The target is a response regulator from Pedobacter.

Target sequence: MKRTRAIVVDDDKLVLFIHKIMIEDCRPVWDTDYFPDGQSALDYINAQASKEINFIIFLDISMPGLNGWEMLDELEKNPFYNQMFVVLVTAFNSAEDKIKSARYKQVKAHIAKPFKTNDFNLLKSNESLAPFFENSVSTENIS

Starting minibinder: SEDFAELFRAMLEYAKSTKANGSLDREVVKELIFVIEKAMEKEGASEEEMRNGRRVLRKIRALLQ

Predicted complex (target, then binder):
Amino acid sequence: MKRTRAIVVDDDKLVLFIHKIMIEDCRPVWDTDYFPDGQSALDYINAQASKEINFIIFLDISMPGLNGWEMLDELEKNPFYNQMFVVLVTAFNSAEDKIKSARYKQVKAHIAKPFKTNDFNLLKSNESLAPFFENSVSTENIS
Amino acid sequence: SEDFAELFRAMLEYAKSTKANGSLDREVVKELIFVIEKAMEKEGASEEEMRNGRRVLRKIRALLQ
């Protein structure tokens, strides 16, 4: 059975704190790690990735240094990228962002900041992400 | 522990900023109240953190009045 690991990446300390509280309240069973930048998140994901782990990644697009688009490019190089499921977290969830994100197979959803409790209900109904929201740390048959 | 006082003050300022055109975003303000309440429920919260959290909650809730 595959383990679930949740990753949250945002350079905004307030956003990370808000998302930490909300994720820990909603999904206390997740193994969740929080990163203030794309490079540290990427290094961690690359070190942990295996056939035994499915990742759900909440990724801010607009970060200094390695931005969210560049991080997506790097994730696609990972041999386990089909086990990485990305939720983009953006200020505006613009049509331009949606068009650009369509090129990335691992992007499964978009959420506008700030994260709201109802956003988990929307993710729970997403066909690709719904398995992460079951009462198990194991996820199978995730497309 | 962490910079809870700084983070709680930042949340208060963010809540106030949603009033920029004479209109408060009440949904965002309610979500910030929820986050602060949950942070105060965490095991190990210090008395200072609790006192600071209660102070900020009073100010944020006053925005909804």

Every structure and binding outcome described here is a computational prediction, not a measurement.

The first mutant changes L to V at position 32, in the binder's second helix, where leucine only grazes target I18. Predicted affinity is compromised relative to the starting design, which remains the current lead. The mutant cannot be placed on the target with confidence. So light a contact hardly explains the loss, but valine is shorter and less suited to a helix, and may support the binder's fold less well.

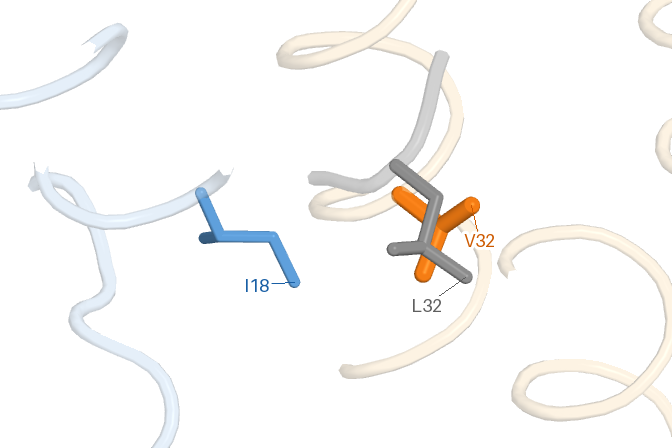
L to V at position 32 beside target I18, with the old side chain in gray, the new one in orange and the target in blue. The close-ups each come from a single predicted structure, whose polar contacts are dashed; the text counts only contacts that most of the models share.

K to D at position 38, also in helix 2, replaces a lysine that lies against target I21 and forms a salt bridge with target D25. This variant is predicted to bind less avidly than the current lead. No reliable bound structure emerges. Aspartate probably turns an attraction to D25 into a repulsion, and it lacks the long aliphatic stem that covers I21.

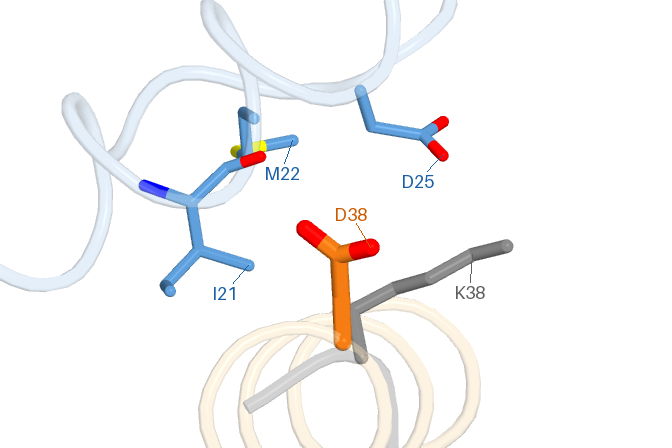
K to D at position 38, overlaid on the earlier design's pose, with target I21, M22 and D25.

A to Q at position 10 lengthens a helix 1 side chain that touches target L14. The binder bearing it is predicted to outperform the current lead, and takes its place. Glutamine keeps the L14 contact, while binder F34 gains target M22 and binder V28 loses target P114. Its methylene groups may cover more of the leucine while leaving the amide free to face water.

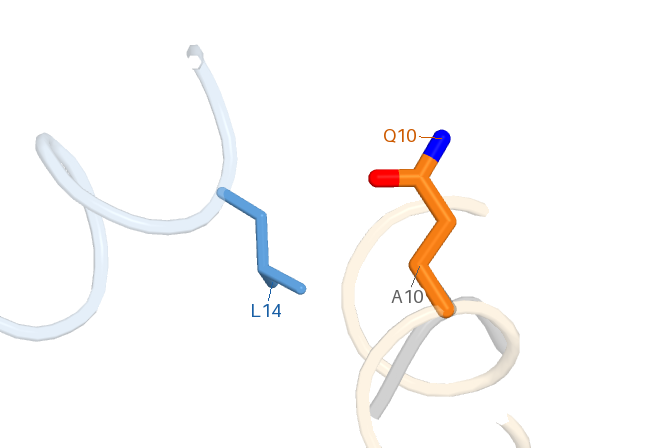
A to Q at position 10, next to target L14.

One helical turn away, L to F at position 7 replaces a leucine nestled against target L14 and F17. Computed affinity falls below that of the current lead. The mutant's position on the target is uncertain. A rigid aromatic ring may fit poorly in a space that accommodates leucine, even though both side chains are hydrophobic.

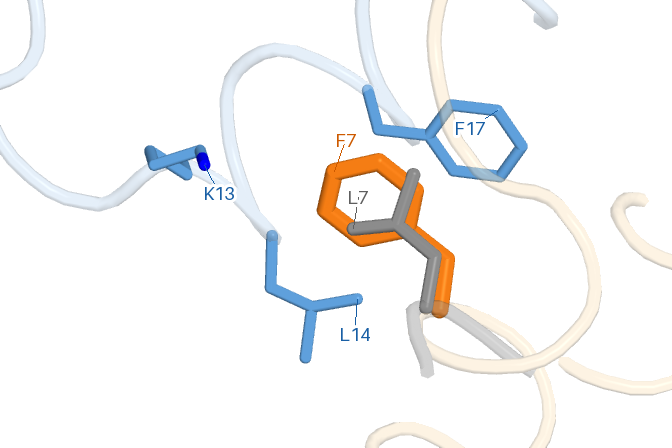
L to F at position 7, with target K13, L14 and F17.

E to F at position 2 alters the binder's N-terminal loop, where the glutamate has no consistent partner on the target. The variant is expected to bind less avidly than the current lead. The new ring reaches target F17, and binder Y14 and V35 gain target L14 and F17, respectively. However, binder F4 and F8 both lose F17, and binder L7 loses L14. In this background the ring seems to displace packing worth more than it supplies.

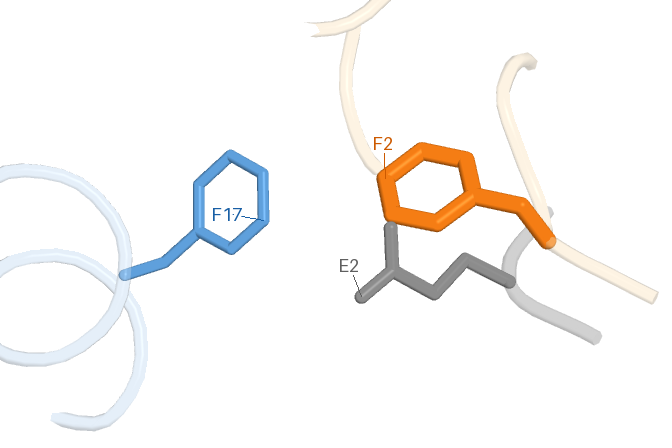
E to F at position 2 near target F17, with the old binder overlaid on the new pose.

F to E at position 34 removes a helix 2 ring that rests on target M22 and D25. In the predictions, this binder underperforms the current lead by a wide margin. It has no well-defined binding mode. The substitution probably carries two costs, stripping hydrophobic cover from the methionine and setting a negative charge beside the aspartate.

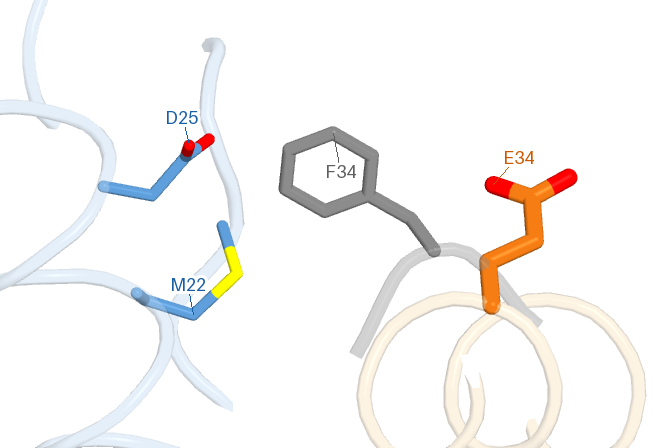
F to E at position 34, with target M22 and D25.

V to F at position 35 enlarges a helix 2 residue seated among target I18, I21 and M22. Predicted affinity is severely compromised compared with the current lead. No trustworthy complex is obtained. The three target side chains appear to form a shallow hollow, where a phenyl ring would prop the helices apart.

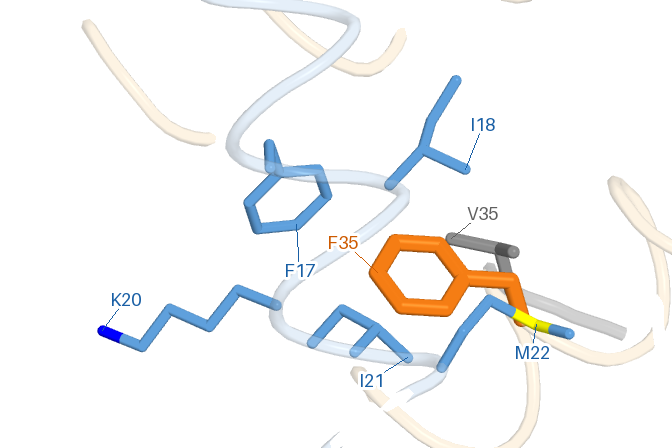
V to F at position 35, overlaid on the earlier design's pose, with target F17, I18, K20, I21 and M22.

V to E at position 35 puts an acid in place of the same valine, against target I18, I21 and M22. This variant is predicted to bind far less avidly than the current lead. Its placement is also unresolved. Burying a carboxylate among nonpolar side chains would cost it its hydration and offer no polar partner in return.

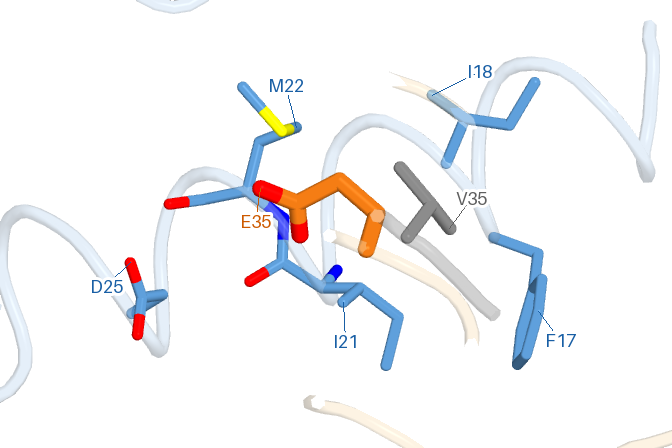
V to E at position 35, overlaid on the earlier design's pose, with target F17, I18, I21, M22 and D25.

E to V at position 31 replaces a helix 2 glutamate that leans on target K116 and hydrogen-bonds to both the backbone and the side chain of target T117. The binder bearing it is predicted to outperform the current lead by a large margin, and becomes the new lead, carrying Q10 and V31. Valine gives up the hydrogen bonds, keeps K116 and adds target M22. Binder Y14 gains target L14 and I18, and binder V28 regains target P114, while binder F8 and A39 lose their packing against target F17 and I21, respectively. A compact nonpolar residue probably extends the hydrophobic interface, which may be worth more than hydrogen bonds that compete with water.

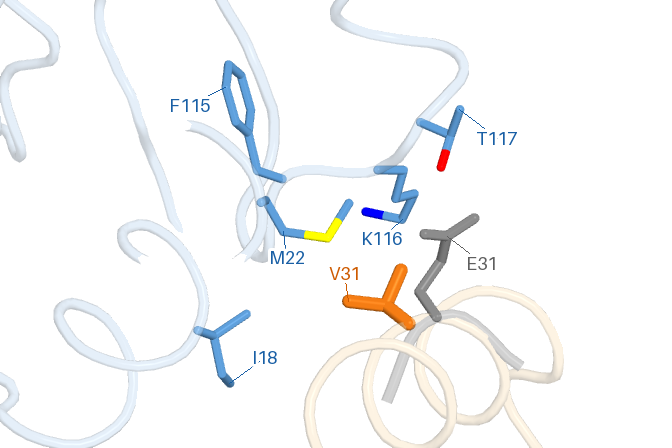
E to V at position 31, with target I18, M22, F115, K116 and T117.

Q to I at position 10 exchanges the glutamine lying on target L14 for a branched hydrocarbon. Modelled affinity is reduced relative to the current lead. Isoleucine still meets L14, but binder Y14 loses target I18. Branching close to the backbone may disturb the seating of helix 1. Since glutamine is also preferred to alanine, reach and flexibility seem to matter more here than hydrophobicity.

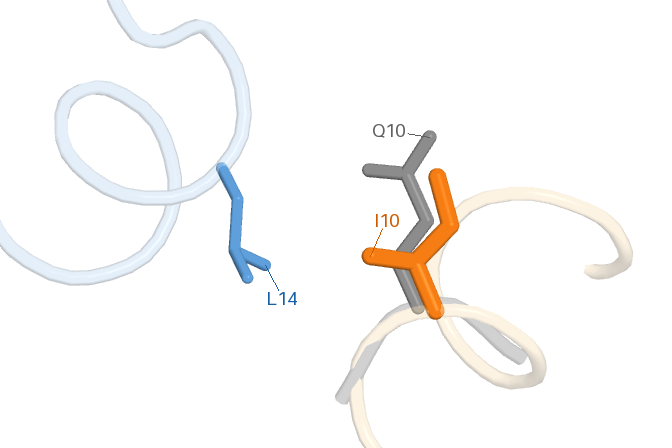
Q to I at position 10, next to target L14.

S to L at position 23 changes a binder loop residue that makes no lasting contact with the target. The variant is expected to bind about as well as the current lead, and is not carried forward. Leucine finds no partner either, presumably because this position lies too far from the target surface.

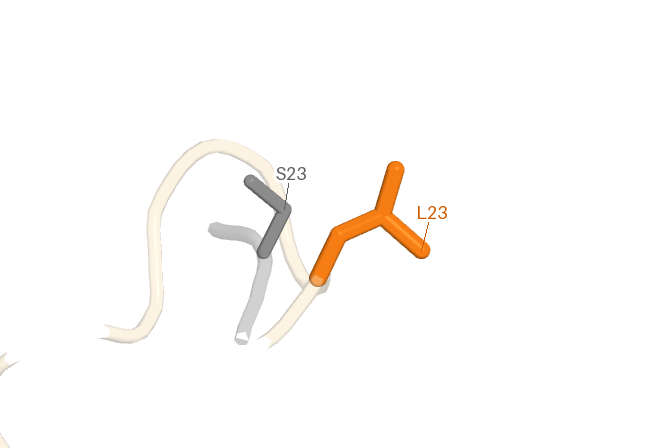
S to L at position 23, with no target residue near enough to be drawn.

E to G at position 27 removes a helix 2 side chain that rests against target K116. This binder performs like the current lead in the predictions, so E27 stays. Glycine only brushes the lysine, which suggests that the glutamate's contact contributes little despite the complementary charges.

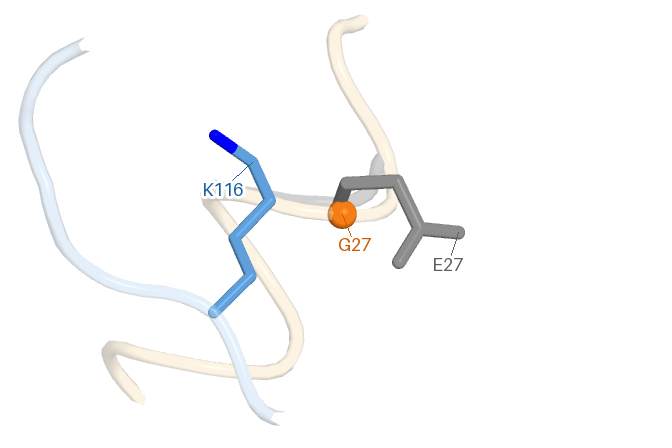
E to G at position 27, beside target K116.

V to W at position 28 puts a bulky indole in helix 2, where valine touches target P114. Computed affinity drops far below that of the current lead. Tryptophan keeps P114 and reaches target I18, and binder E2 gains a salt bridge with target K20. Meanwhile, binder Q10 loses target L14 and binder Y14 loses I18. The indole may crowd Y14 aside and shift helix 1, gaining its own contact at its neighbors' expense.

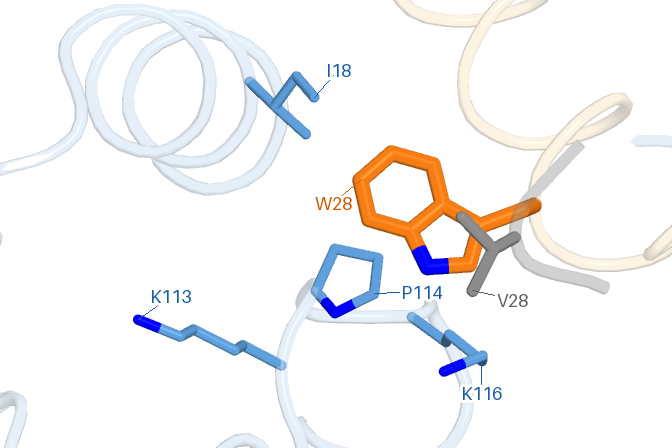
V to W at position 28, with target I18, K113, P114 and K116.

F to H at position 8 changes a helix 1 ring that now has only glancing contact with target F17. The variant is expected to bind much less avidly than the current lead. Histidine makes no persistent target contact, a difference too small to explain so large a loss. Phenylalanine may help hold the binder's own helices together, a job that a smaller, polar ring would do poorly.

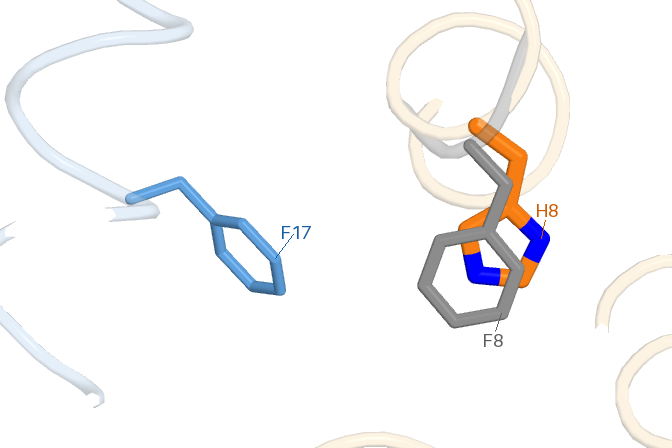
F to H at position 8, near target F17.

V to R at position 35 replaces a valine that, in the current lead, touches target F17 as well as I18, I21 and M22. The binder bearing it is predicted to underperform the lead severely. It yields no dependable bound arrangement. Arginine is both long and charged, and together with the phenylalanine and glutamate mutants it points to a site that needs a small, nonpolar occupant.

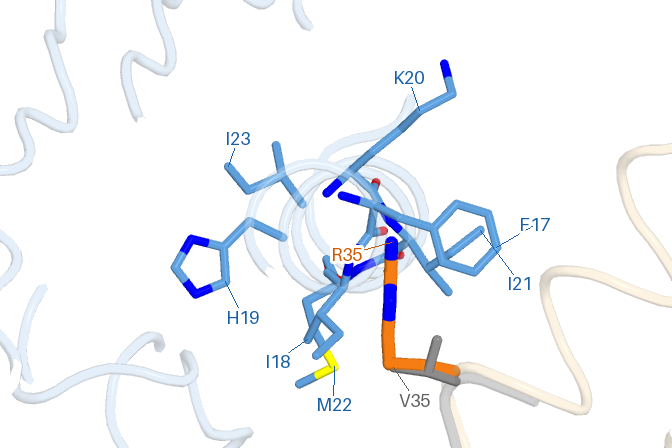
V to R at position 35, overlaid on the earlier design's pose, with target residues F17 through I23.

E to F at position 2 is now made in the lead containing V31, where the glutamate forms a salt bridge with target K13 and lies against target F17. Predicted affinity is improved, and this mutant becomes the current lead, with F2, Q10 and V31. Phenylalanine forgoes the salt bridge and sits on F17. Binder M11 gains target I18, binder V31 gains target P114 and binder F34 gains target I21, while binder F4 and M11 lose F17 and binder L32 loses I18. The two backgrounds tested differ only at position 31, so valine there may seat the binder in a way that lets the ring help.

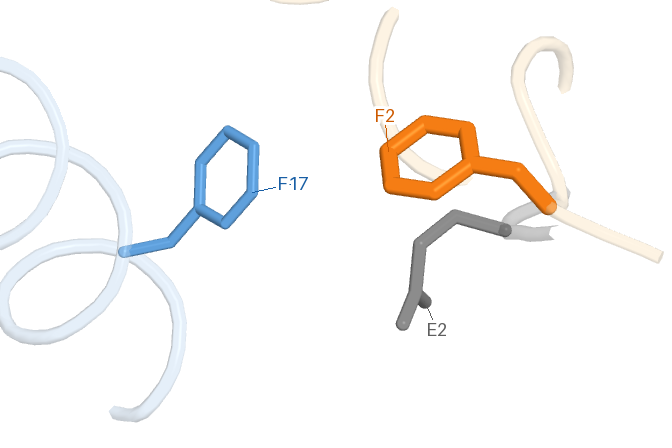
E to F at position 2 beside target F17, with the old binder superposed on the new pose.

E to D at position 27 shortens an acidic side chain that, in this lead, just skims target K116. The variant is predicted to bind about as avidly as the current lead, which is kept. Aspartate makes fuller contact with the lysine, to no evident benefit. As with glycine, the result suggests a tolerant position at the rim of the interface.

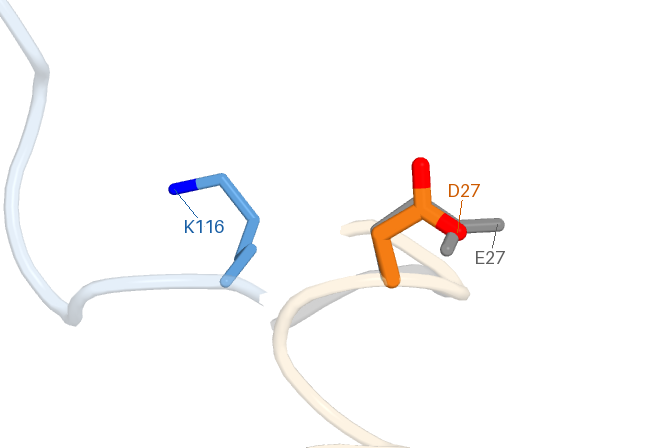
E to D at position 27, beside target K116.

I to V at position 33 trims a helix 2 residue that has no regular contact with the target. This binder is predicted to perform like the current lead, and I33 is retained. Valine also stays clear of the interface, and the fold apparently tolerates the slightly smaller side chain.

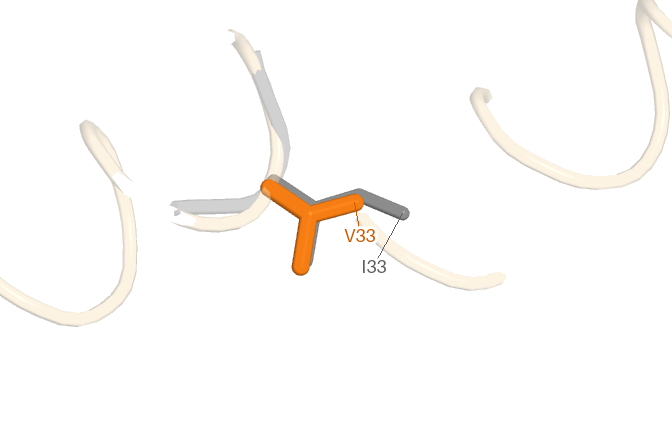
I to V at position 33, with no target residue close enough to show.

The best design overall combines E to F at position 2, A to Q at position 10 and E to V at position 31. It is predicted to bind far better than the starting design, and its interface is modelled with confidence.

Final sequence: SFDFAELFRQMLEYAKSTKANGSLDREVVKVLIFVIEKAMEKEGASEEEMRNGRRVLRKIRALLQ

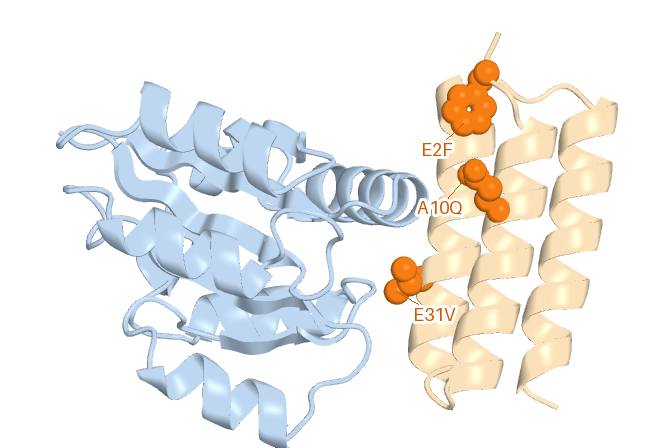
The whole final complex, with the target in pale blue, the binder in pale orange and the side chains that differ from the start as orange spheres.

The predictions favor a binder that covers the target's hydrophobic helical face, formed by L14, F17, I18, I21 and M22, and continues onto the target loop at P114 and K116. On binder helix 2, they favor compact nonpolar side chains at positions 28, 31 and 35, with valine serving at each, and a large hydrophobic one such as F34 over target M22. Toward the target's acidic edge, lysine is preferred to aspartate at binder position 38, and binder K42 pairs with target E24, although that position is not varied.

On binder helix 1, the preferred residues are leucine at position 7, phenylalanine at position 8 and a flexible glutamine at position 10, with binder M11 and Y14 covering target L14 and I18. Phenylalanine at binder position 2 is favored alongside V31, but not alongside E31. Binder positions 23, 27 and 33 tolerate the substitutions tried.

The predictions argue against bulky rings at binder positions 7, 28 and 35, either charge at position 35, and acids at positions 34 and 38 near target D25. They also disfavor isoleucine at position 10, and caution against treating binder F8 and L32 as expendable merely because they have so little contact with the target.